The target was a PqqD family protein from Xanthomonas.

Target sequence: MHPGKLLFPYRLGPWMRIAPSTIVARTSGCLAAEMGDELVLMSTEHGLYLSLDAIGKNIWSHLDPPCAFATLCDRLSAEYSAPRATIETDVTAMLHTLRDAGAVEMRA

Starting nanobody, numbered sequentially along the chain: QVQLQESGGGLVQPGGSLRLSCAASGFTVDDYEMSWVRQAPGEGREWVSSITASGHVKWYADSVKGRFTIARDNVKNTLYLLMDSLKSDDTAVYYCAKLDLSDDGGPTYYWGQGTQVTVSS

Co-folded model of the target and the binder:
Amino acid sequence: MHPGKLLFPYRLGPWMRIAPSTIVARTSGCLAAEMGDELVLMSTEHGLYLSLDAIGKNIWSHLDPPCAFATLCDRLSAEYSAPRATIETDVTAMLHTLRDAGAVEMRA
Amino acid sequence: QVQLQESGGGLVQPGGSLRLSCAASGFTVDDYEMSWVRQAPGEGREWVSSITASGHVKWYADSVKGRFTIARDNVKNTLYLLMDSLKSDDTAVYYCAKLDLSDDGGPTYYWGQGTQVTVSS
């Protein structure tokens, strides 16, 4: 991933649905720092800064130890009153964002 | 129809601040990932910052880290870029972009007409 001076928008690949059994894990490619109510992730490889709000921080907390996508969504459905489909859509988008930034990896 | 109208640009001294706005119509800003991209004279477009549809993740290019903040107001259906500590290298036309993801071929971007930011001593 090539941040900063890119000629194209940052996201260039197709987005795919994440299979329920896909295992999501944090990588060693990011440093995390608390900044008030937010969590800042700094990609050491890609030179990117990410800011996660309280809900994003909570999702991140579920990824260590590694977690299946379905299990992650189950946990979030127990914590939040949003419809399951909404949770899956939001989590899918967030996980692709984190993967593109080098913060997580996903394995079948 | 999707429309994006950027505003808030202008001439500013180095070290100054600006707030850019992007009024959106034809869609709801919190349903899509939104981005700011800039283009300096004679250069290609450079990605600056994005916010996820849910709003829970914001990210920034290294060139603007610690100086720029992306935000949005879902009631006004408006995206913002708060720019602090501006440098001459930030001189560019700034575009608001909507990311539309699809199963068929990957991301599609819709762009506004841009707003000029000029940082000069």
């Amino acid at each position: 991933m090539h941040p900063g001076k890119l000629l194209f928008p940052y996201r260039l690949g197709p987005w795919m649905r994440i299979a329920p059994s896909t295992i999501v894990a944090r990588t060693s490619g990011c440093l995390a720092a608390e900044m008030g109510d937010e969590l800042v992730l700094m990609s050491t490889e890609h030179g990117l800064y990410l800011s996660l709000d309280a809900i994003g921080k909570n999702i991140w907390s579920h990824l260590d130890p590694p977690c299946a996508f379905a299990t992650l969504c189950d946990r979030l459905s127990a914590e939040y009153s949003a419809p399951r489909a909404t949770i899956e859509t939001d989590v899918t988008a967030m996980l692709h964002t984190l993967r593109d930034a080098g913060a997580v990896e996903m394995r079948a | 129809q999707v429309q994006l109208q950027e505003s808030g640009g202008g001439l500013v001294q180095p070290g100054g601040s600006l707030r850019l706005s992007c009024a959106a119509s034809g869609f709801t800003v919190d349903d899509y990932e939104m981005s700011w991209v800039r283009q300096a004279p004679g250069e290609g477009r450079e990605w600056v910052s994005s916010i996820t549809a849910s709003g829970h993740v914001k990210w920034y290019a290294d060139s603007v880290k610690g100086r720029f903040t992306i935000a949005r107001d879902n009631v006004k259906n408006t995206l913002y870029l708060l720019m602090d500590s501006l440098k001459s290298d930030d001189t560019a036309v700034y575009y608001c972009a909507k990311l539309d993801l699809s199963d068929d071929g990957g991301p599609t971007y819709y762009w506004g007409q841009g707003t000029q930011v000029t940082v000069s001593s």

All structures and binding outcomes described here were computed, not measured.

According to the structural model, V57L with D100N increased binding over the starting design. In the binder's CDR2, Val57 had rested against target Leu50, Leu52 and Met94. The longer Leu57 kept these contacts and also reached Thr97 and Leu98, although binder Thr52 lost its packing against Thr97. Position 100, in CDR3, made no lasting contact before or after. Fuller occupation of a hydrophobic patch was the likely explanation, but neither substitution was tested alone. This candidate became the incumbent, the design on which further substitutions were made and against which they were judged.

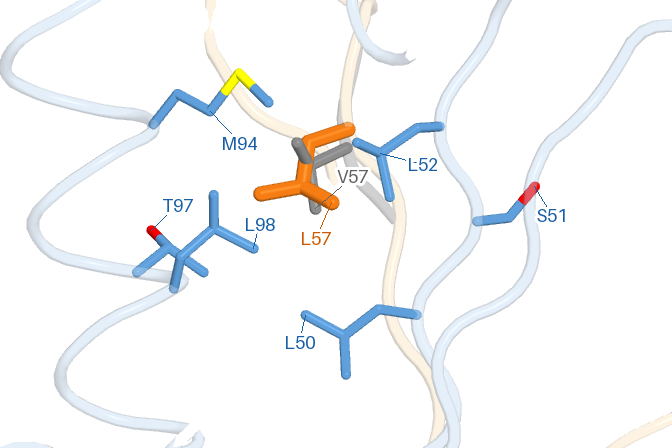
V57L beside target Leu50, Leu52, Met94, Thr97 and Leu98, with the old side chain gray, the new one orange and target residues blue. In every panel, a dashed line is a polar contact in that particular model; the text follows the consensus of the predictions, so the two can differ.

L57F with G106K greatly weakened predicted binding. The model could not place this candidate reliably on the target. Gly106, in CDR3, had made no stable contact, whereas Leu57 had occupied the hydrophobic patch. A rigid ring may have fitted that patch poorly, or losing glycine may have disturbed the loop.

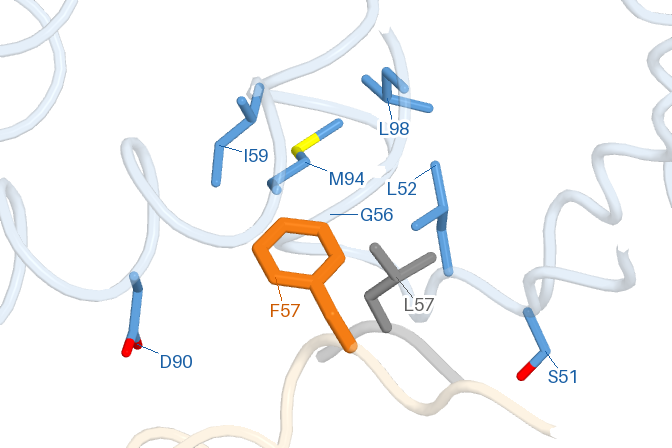
L57F near target Leu52, Met94 and Leu98.

Bearing W59Y and Y109S, the binder was predicted to bind far less strongly than the incumbent. Trp59 in CDR2 had lain against target Leu50 and Thr97, and Tyr109 in CDR3 against target Leu6 and Phe8. Both substitutions reduced aromatic surface, a plausible cost beside these largely nonpolar partners, but no dependable complex emerged and their effects could not be separated.

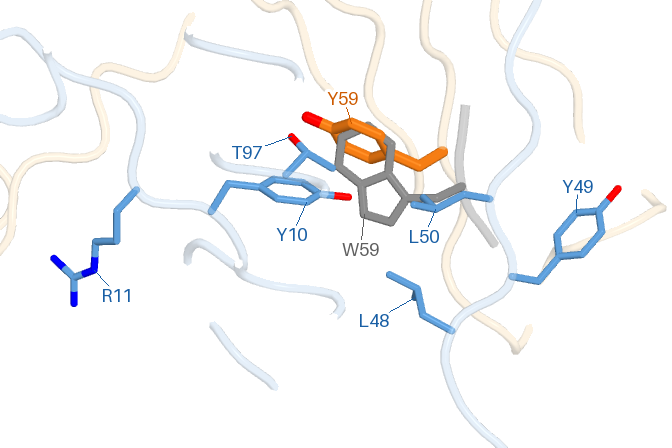
W59Y near target Leu50 and Thr97.

In the model, P107G with Y109L sharply decreased binding. Within CDR3, Pro107 had only grazed target Gly13, while Tyr109 had met target Leu6 and Phe8. Exchanging proline for glycine may have loosened the loop, and leucine may have replaced the ring poorly. The candidate's position on the target was too uncertain to tell.

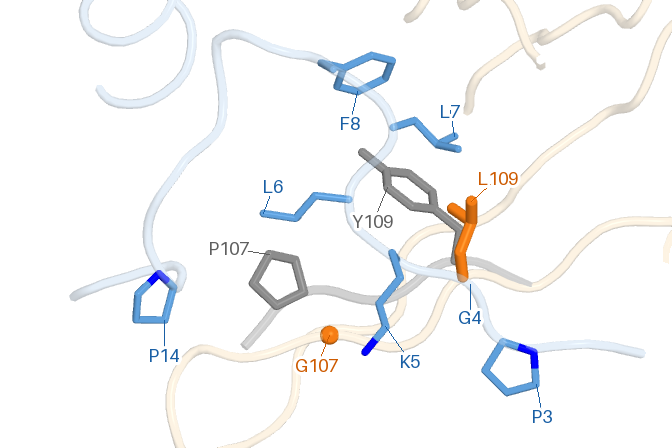
Y109L and P107G laid onto the earlier design's pose, near target Leu6, Phe8 and Pro14.

S50Y was predicted to weaken binding severely. Binder Ser50, in CDR2, had no persistent target contact, yet with tyrosine there the model found no convincing arrangement of the two proteins. The contacts did not explain the loss, though there may have been too little room for a large ring.

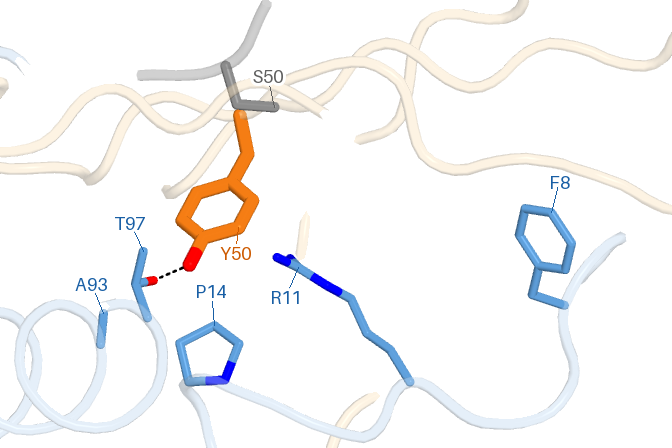
S50Y near target Phe8, Arg11 and Thr97.

With L57W and P107I, the binder was expected to bind much less strongly. No trustworthy pose remained. Tryptophan probably overfilled the space that binder Leu57 had occupied among target Leu50, Leu52 and Met94, although removing the constraint of proline from CDR3 could also have contributed.

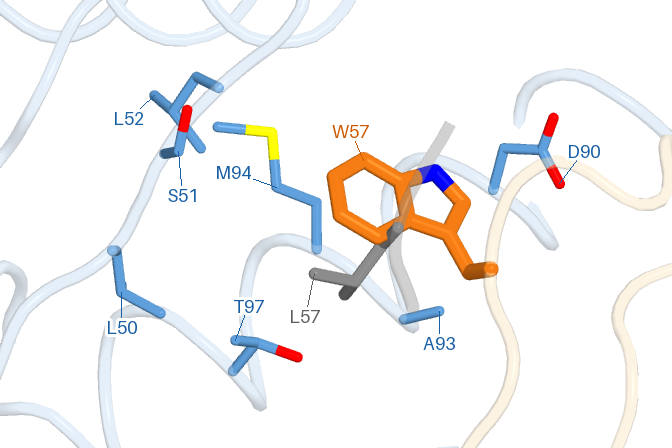
L57W near target Leu50, Leu52, Met94 and Thr97.

According to the model, Y109M alone greatly decreased binding. The binder gave up the ring that had lain against target Leu6 and Phe8, and its placement became uncertain. Methionine is nonpolar but flexible, which suggested that hydrophobicity alone was insufficient at this position.

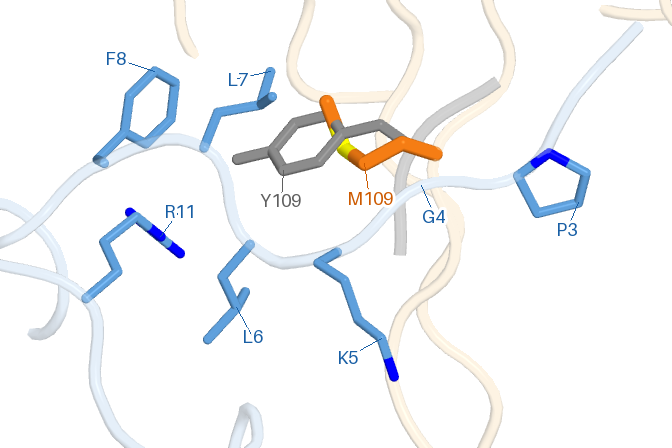
Y109M laid onto the earlier design's pose, near target Leu6, Leu7 and Phe8.

T28S with T52L greatly strengthened predicted binding. Position 28, in CDR1, had no regular partner on the target with either residue. In CDR2, Thr52 had merely brushed target Thr97, whereas the new leucine settled against Ala93 and Met94 on the same helix. Burying a longer nonpolar side chain was the probable source of the gain, though the pairing left that unproven. Both substitutions were carried forward in the new incumbent.

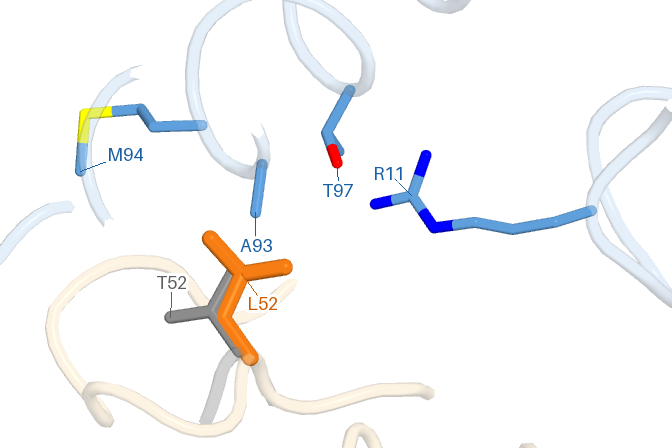
T52L near target Ala93, Met94 and Thr97.

Carrying E33Y and K58H, the binder bound far less strongly in the model. Glu33, in CDR1, had formed a salt bridge with target Arg11, and Lys58, in CDR2, a backbone hydrogen bond with target Ser51. Neutral tyrosine could not preserve the charge pair, but with two changes and no reliable structure, the cause remained open.

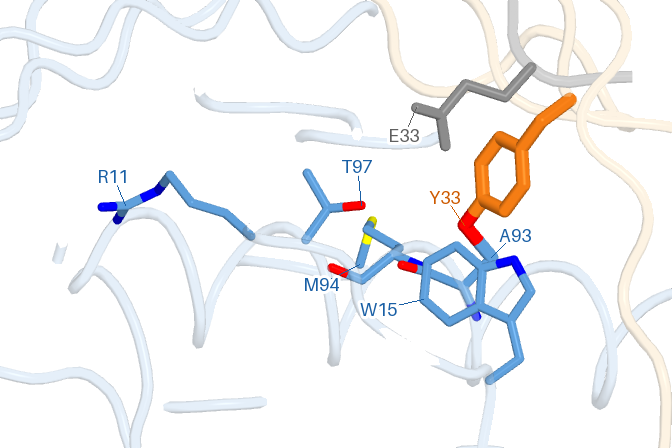
E33Y near target Arg11 and Trp15.

The calculation indicated that L52D decreased binding drastically. Binder Leu52 had covered target Ala93 and Met94, and with aspartate there was no well-defined complex. A carboxylate is costly to remove from water, and this nonpolar surface presumably offered nothing in return.

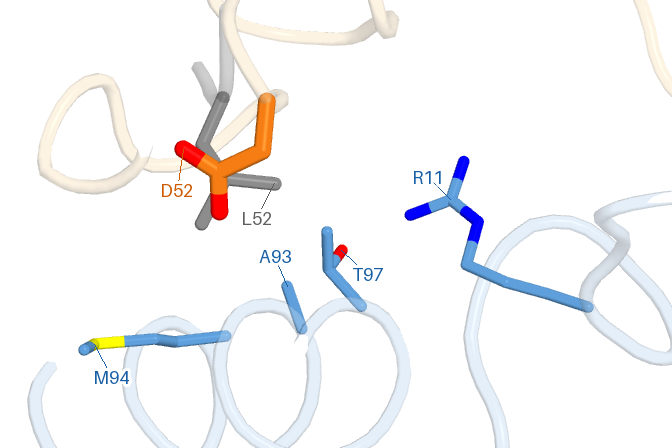
L52D near target Ala93 and Met94.

Y109V strengthened predicted binding. In the current incumbent, binder Tyr109 only skimmed target Pro9 and Arg11. Valine instead nestled against target Pro3 and Leu7, and the binder shifted, bringing its framework Trp47 onto target Leu7 and its Trp59 onto target Phe8. The compact, branched side chain apparently let the target's N-terminal loop sit more closely against the binder. This candidate became the incumbent.

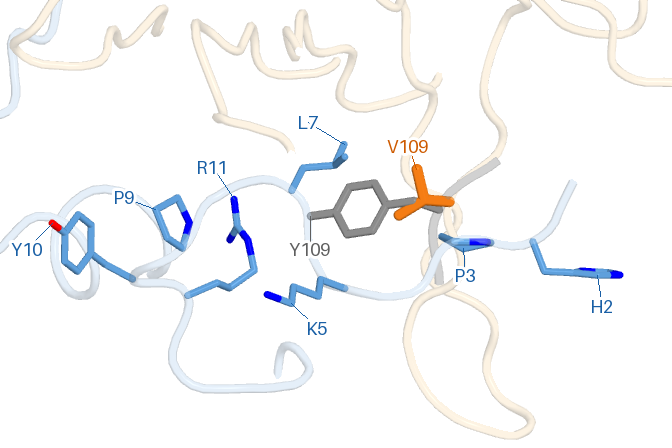
Y109V near target Pro3, Leu7, Pro9 and Arg11.

Bearing L57F alone, the binder was predicted to bind much less strongly. Leu57 had contacted target Leu50, Leu52, Met94, Thr97 and Leu98, while the phenylalanine candidate could not be positioned with confidence. This isolated a substitution previously tried in a pair, and supported the inference that the space between the target's strand and helix suited an aliphatic side chain better than a bulky ring.

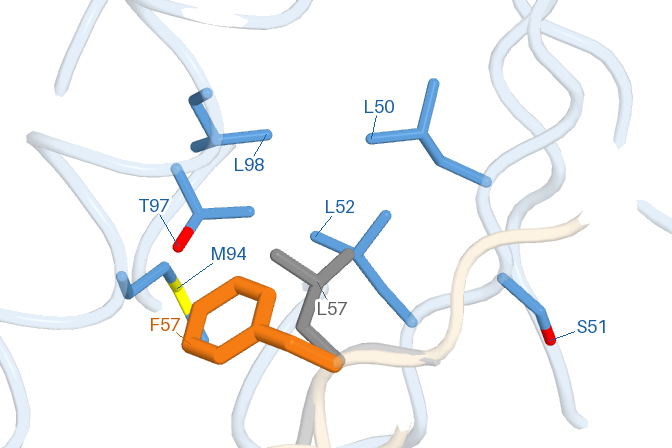
L57F laid onto the earlier design's pose, near target Leu50, Leu52, Met94 and Leu98.

According to the structural model, L52V with A97V decreased binding by a wide margin. The binding mode was unresolved. Valine may have been too short to reach target Ala93 and Met94 as leucine had. Alternatively, enlarging binder Ala97, at the base of CDR3, may have crowded target Leu7, which it had touched lightly.

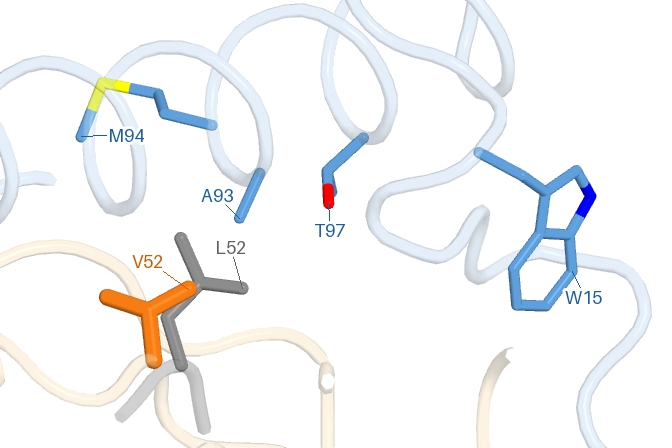
L52V near target Ala93 and Met94.

K58S greatly weakened computed binding. Serine kept the backbone hydrogen bond to target Ser51, but the binder moved, and target Phe8 lost its contact with binder Trp59 while gaining one with Val109. These changes did not fully explain so large a loss. They did suggest that a side chain can matter even where the residue's evident contact runs through its backbone.

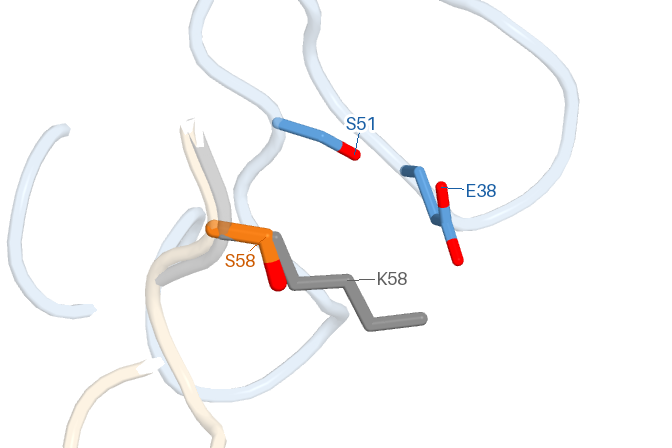
K58S near target Glu38 and Ser51.

With the L52S substitution, the binder was expected to bind far less strongly. No credible pose was found. Small, polar serine probably could not replace leucine's cover of target Ala93 and Met94, consistent with a need for both reach and nonpolar character there.

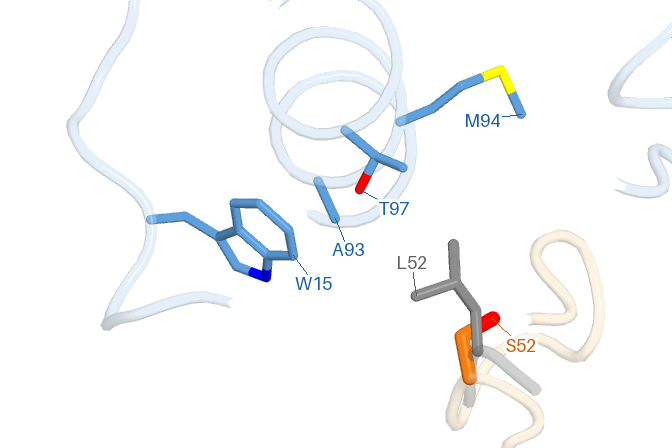
L52S near target Ala93 and Met94.

In the model, S54D steeply decreased binding. Binder Ser54, in CDR2, had sat against target Asp90. The substitution would have put two negative charges side by side, so repulsion was a reasonable inference, though the new complex was too uncertain to show it.

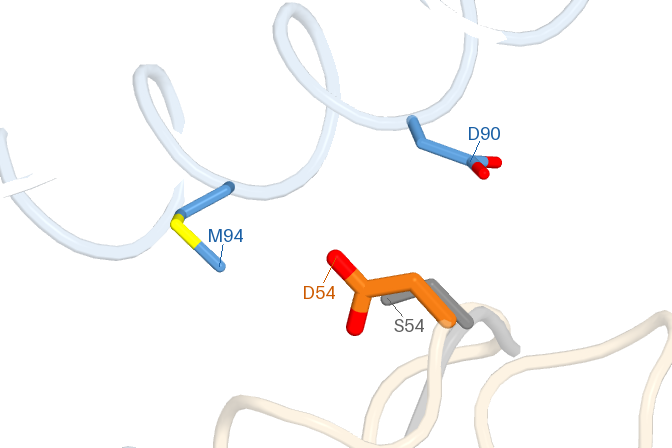
S54D laid onto the earlier design's pose, near target Asp90 and Met94.

E33Y by itself was predicted to weaken binding greatly. It removed the binder carboxylate that paired with target Arg11 and left no dependable pose. The substitution was therefore harmful without K58H, probably through loss of the salt bridge, though tyrosine's bulk may have added to the cost.

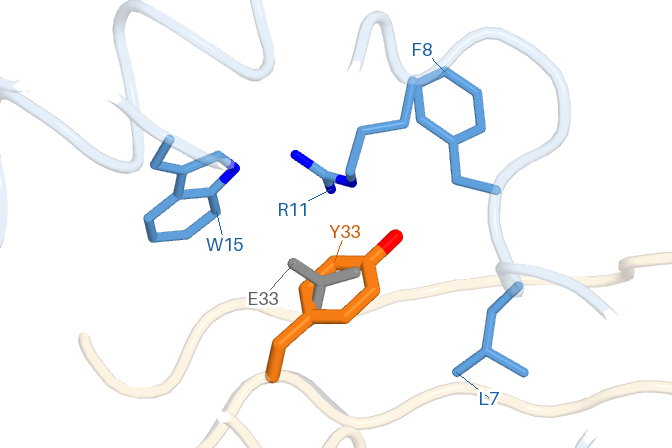
E33Y laid onto the earlier design's pose, near target Arg11 and Trp15.

Bearing V109L, the binder bound much less strongly in the calculation. Leucine met target Phe8 instead of Pro3 and Leu7. The binder shifted, separating its Trp47 from target Pro9 and its Trp59 from target Phe8. A slightly longer, differently branched side chain thus seemed enough to unsettle packing along the target's loop.

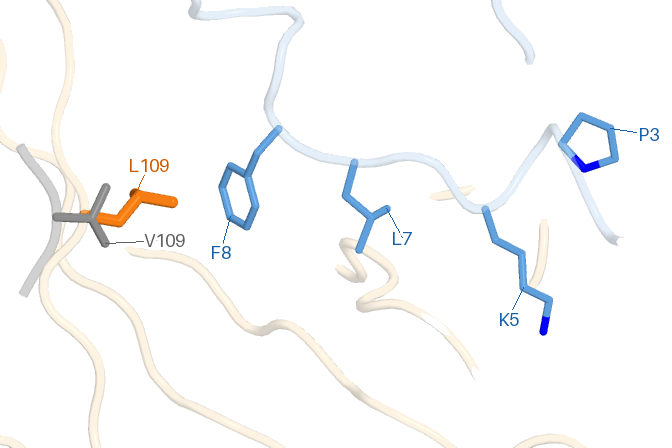
V109L near target Pro3, Leu7 and Phe8.

According to the model, H56I with K58N greatly decreased binding. His56, in CDR2, had lain against target Asp53 and Ile55, hydrogen bonding to Asp53 both backbone to backbone and through a side chain. Isoleucine lacks histidine's polar ring, but replacing binder Lys58 had already been costly alone, so neither substitution could be singled out. The candidate had no reliable placement and was not kept.

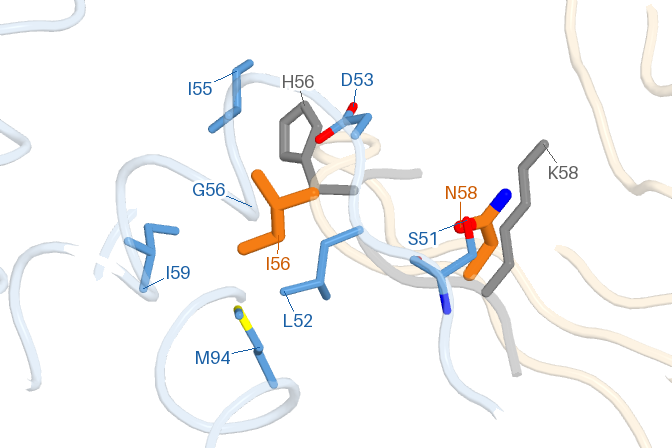
H56I and K58N near target Ser51, Asp53 and Ile55.

The best design overall was the incumbent established by Y109V, carrying T28S, T52L, V57L, D100N and Y109V. It was predicted to bind far more strongly than the starting nanobody, with a confidently modelled interface.

Final sequence: QVQLQESGGGLVQPGGSLRLSCAASGFSVDDYEMSWVRQAPGEGREWVSSILASGHLKWYADSVKGRFTIARDNVKNTLYLLMDSLKSDDTAVYYCAKLNLSDDGGPTVYWGQGTQVTVSS

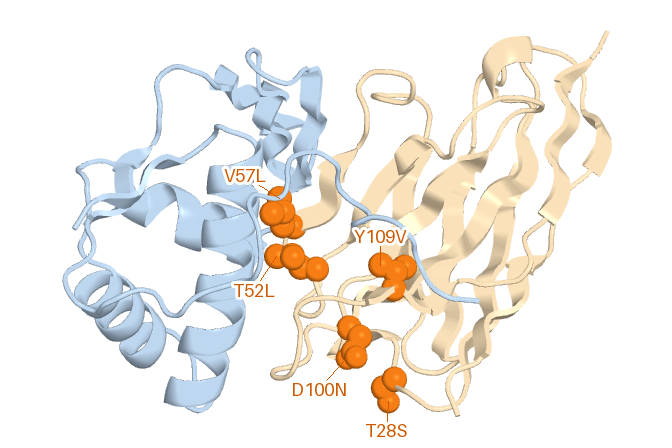
The whole final complex, with the target pale blue, the binder pale orange and side chains that differ from the start as orange spheres.

The predictions favored a binder whose CDR2 and adjoining framework ran along the target's strand, with backbone hydrogen bonds from binder His56, Lys58, Tyr60 and Asp62 to target Asp53, Ser51, Tyr49 and Gly47, respectively. Beside this pairing, they favored leucine at binder position 57 between strand and helix, leucine at 52 against target Ala93 and Met94, and retention of Trp59 against target Phe8, Leu50 and Thr97. A compact valine at 109 suited the target's N-terminal loop, whose Leu7 also met binder Ser35, Trp47, Leu99 and Trp111. Among polar binder residues, the preference was to keep Glu33 opposite target Arg11, neutral Ser54 beside target Asp90, and the lysine side chain at 58.

The predictions disfavored aromatic rings at binder positions 33, 50 and 57, small polar or acidic residues at 52, a negative charge at 54, and leucine or methionine at 109. Nonpolar side chains appeared to help where their size and shape matched the target's surface.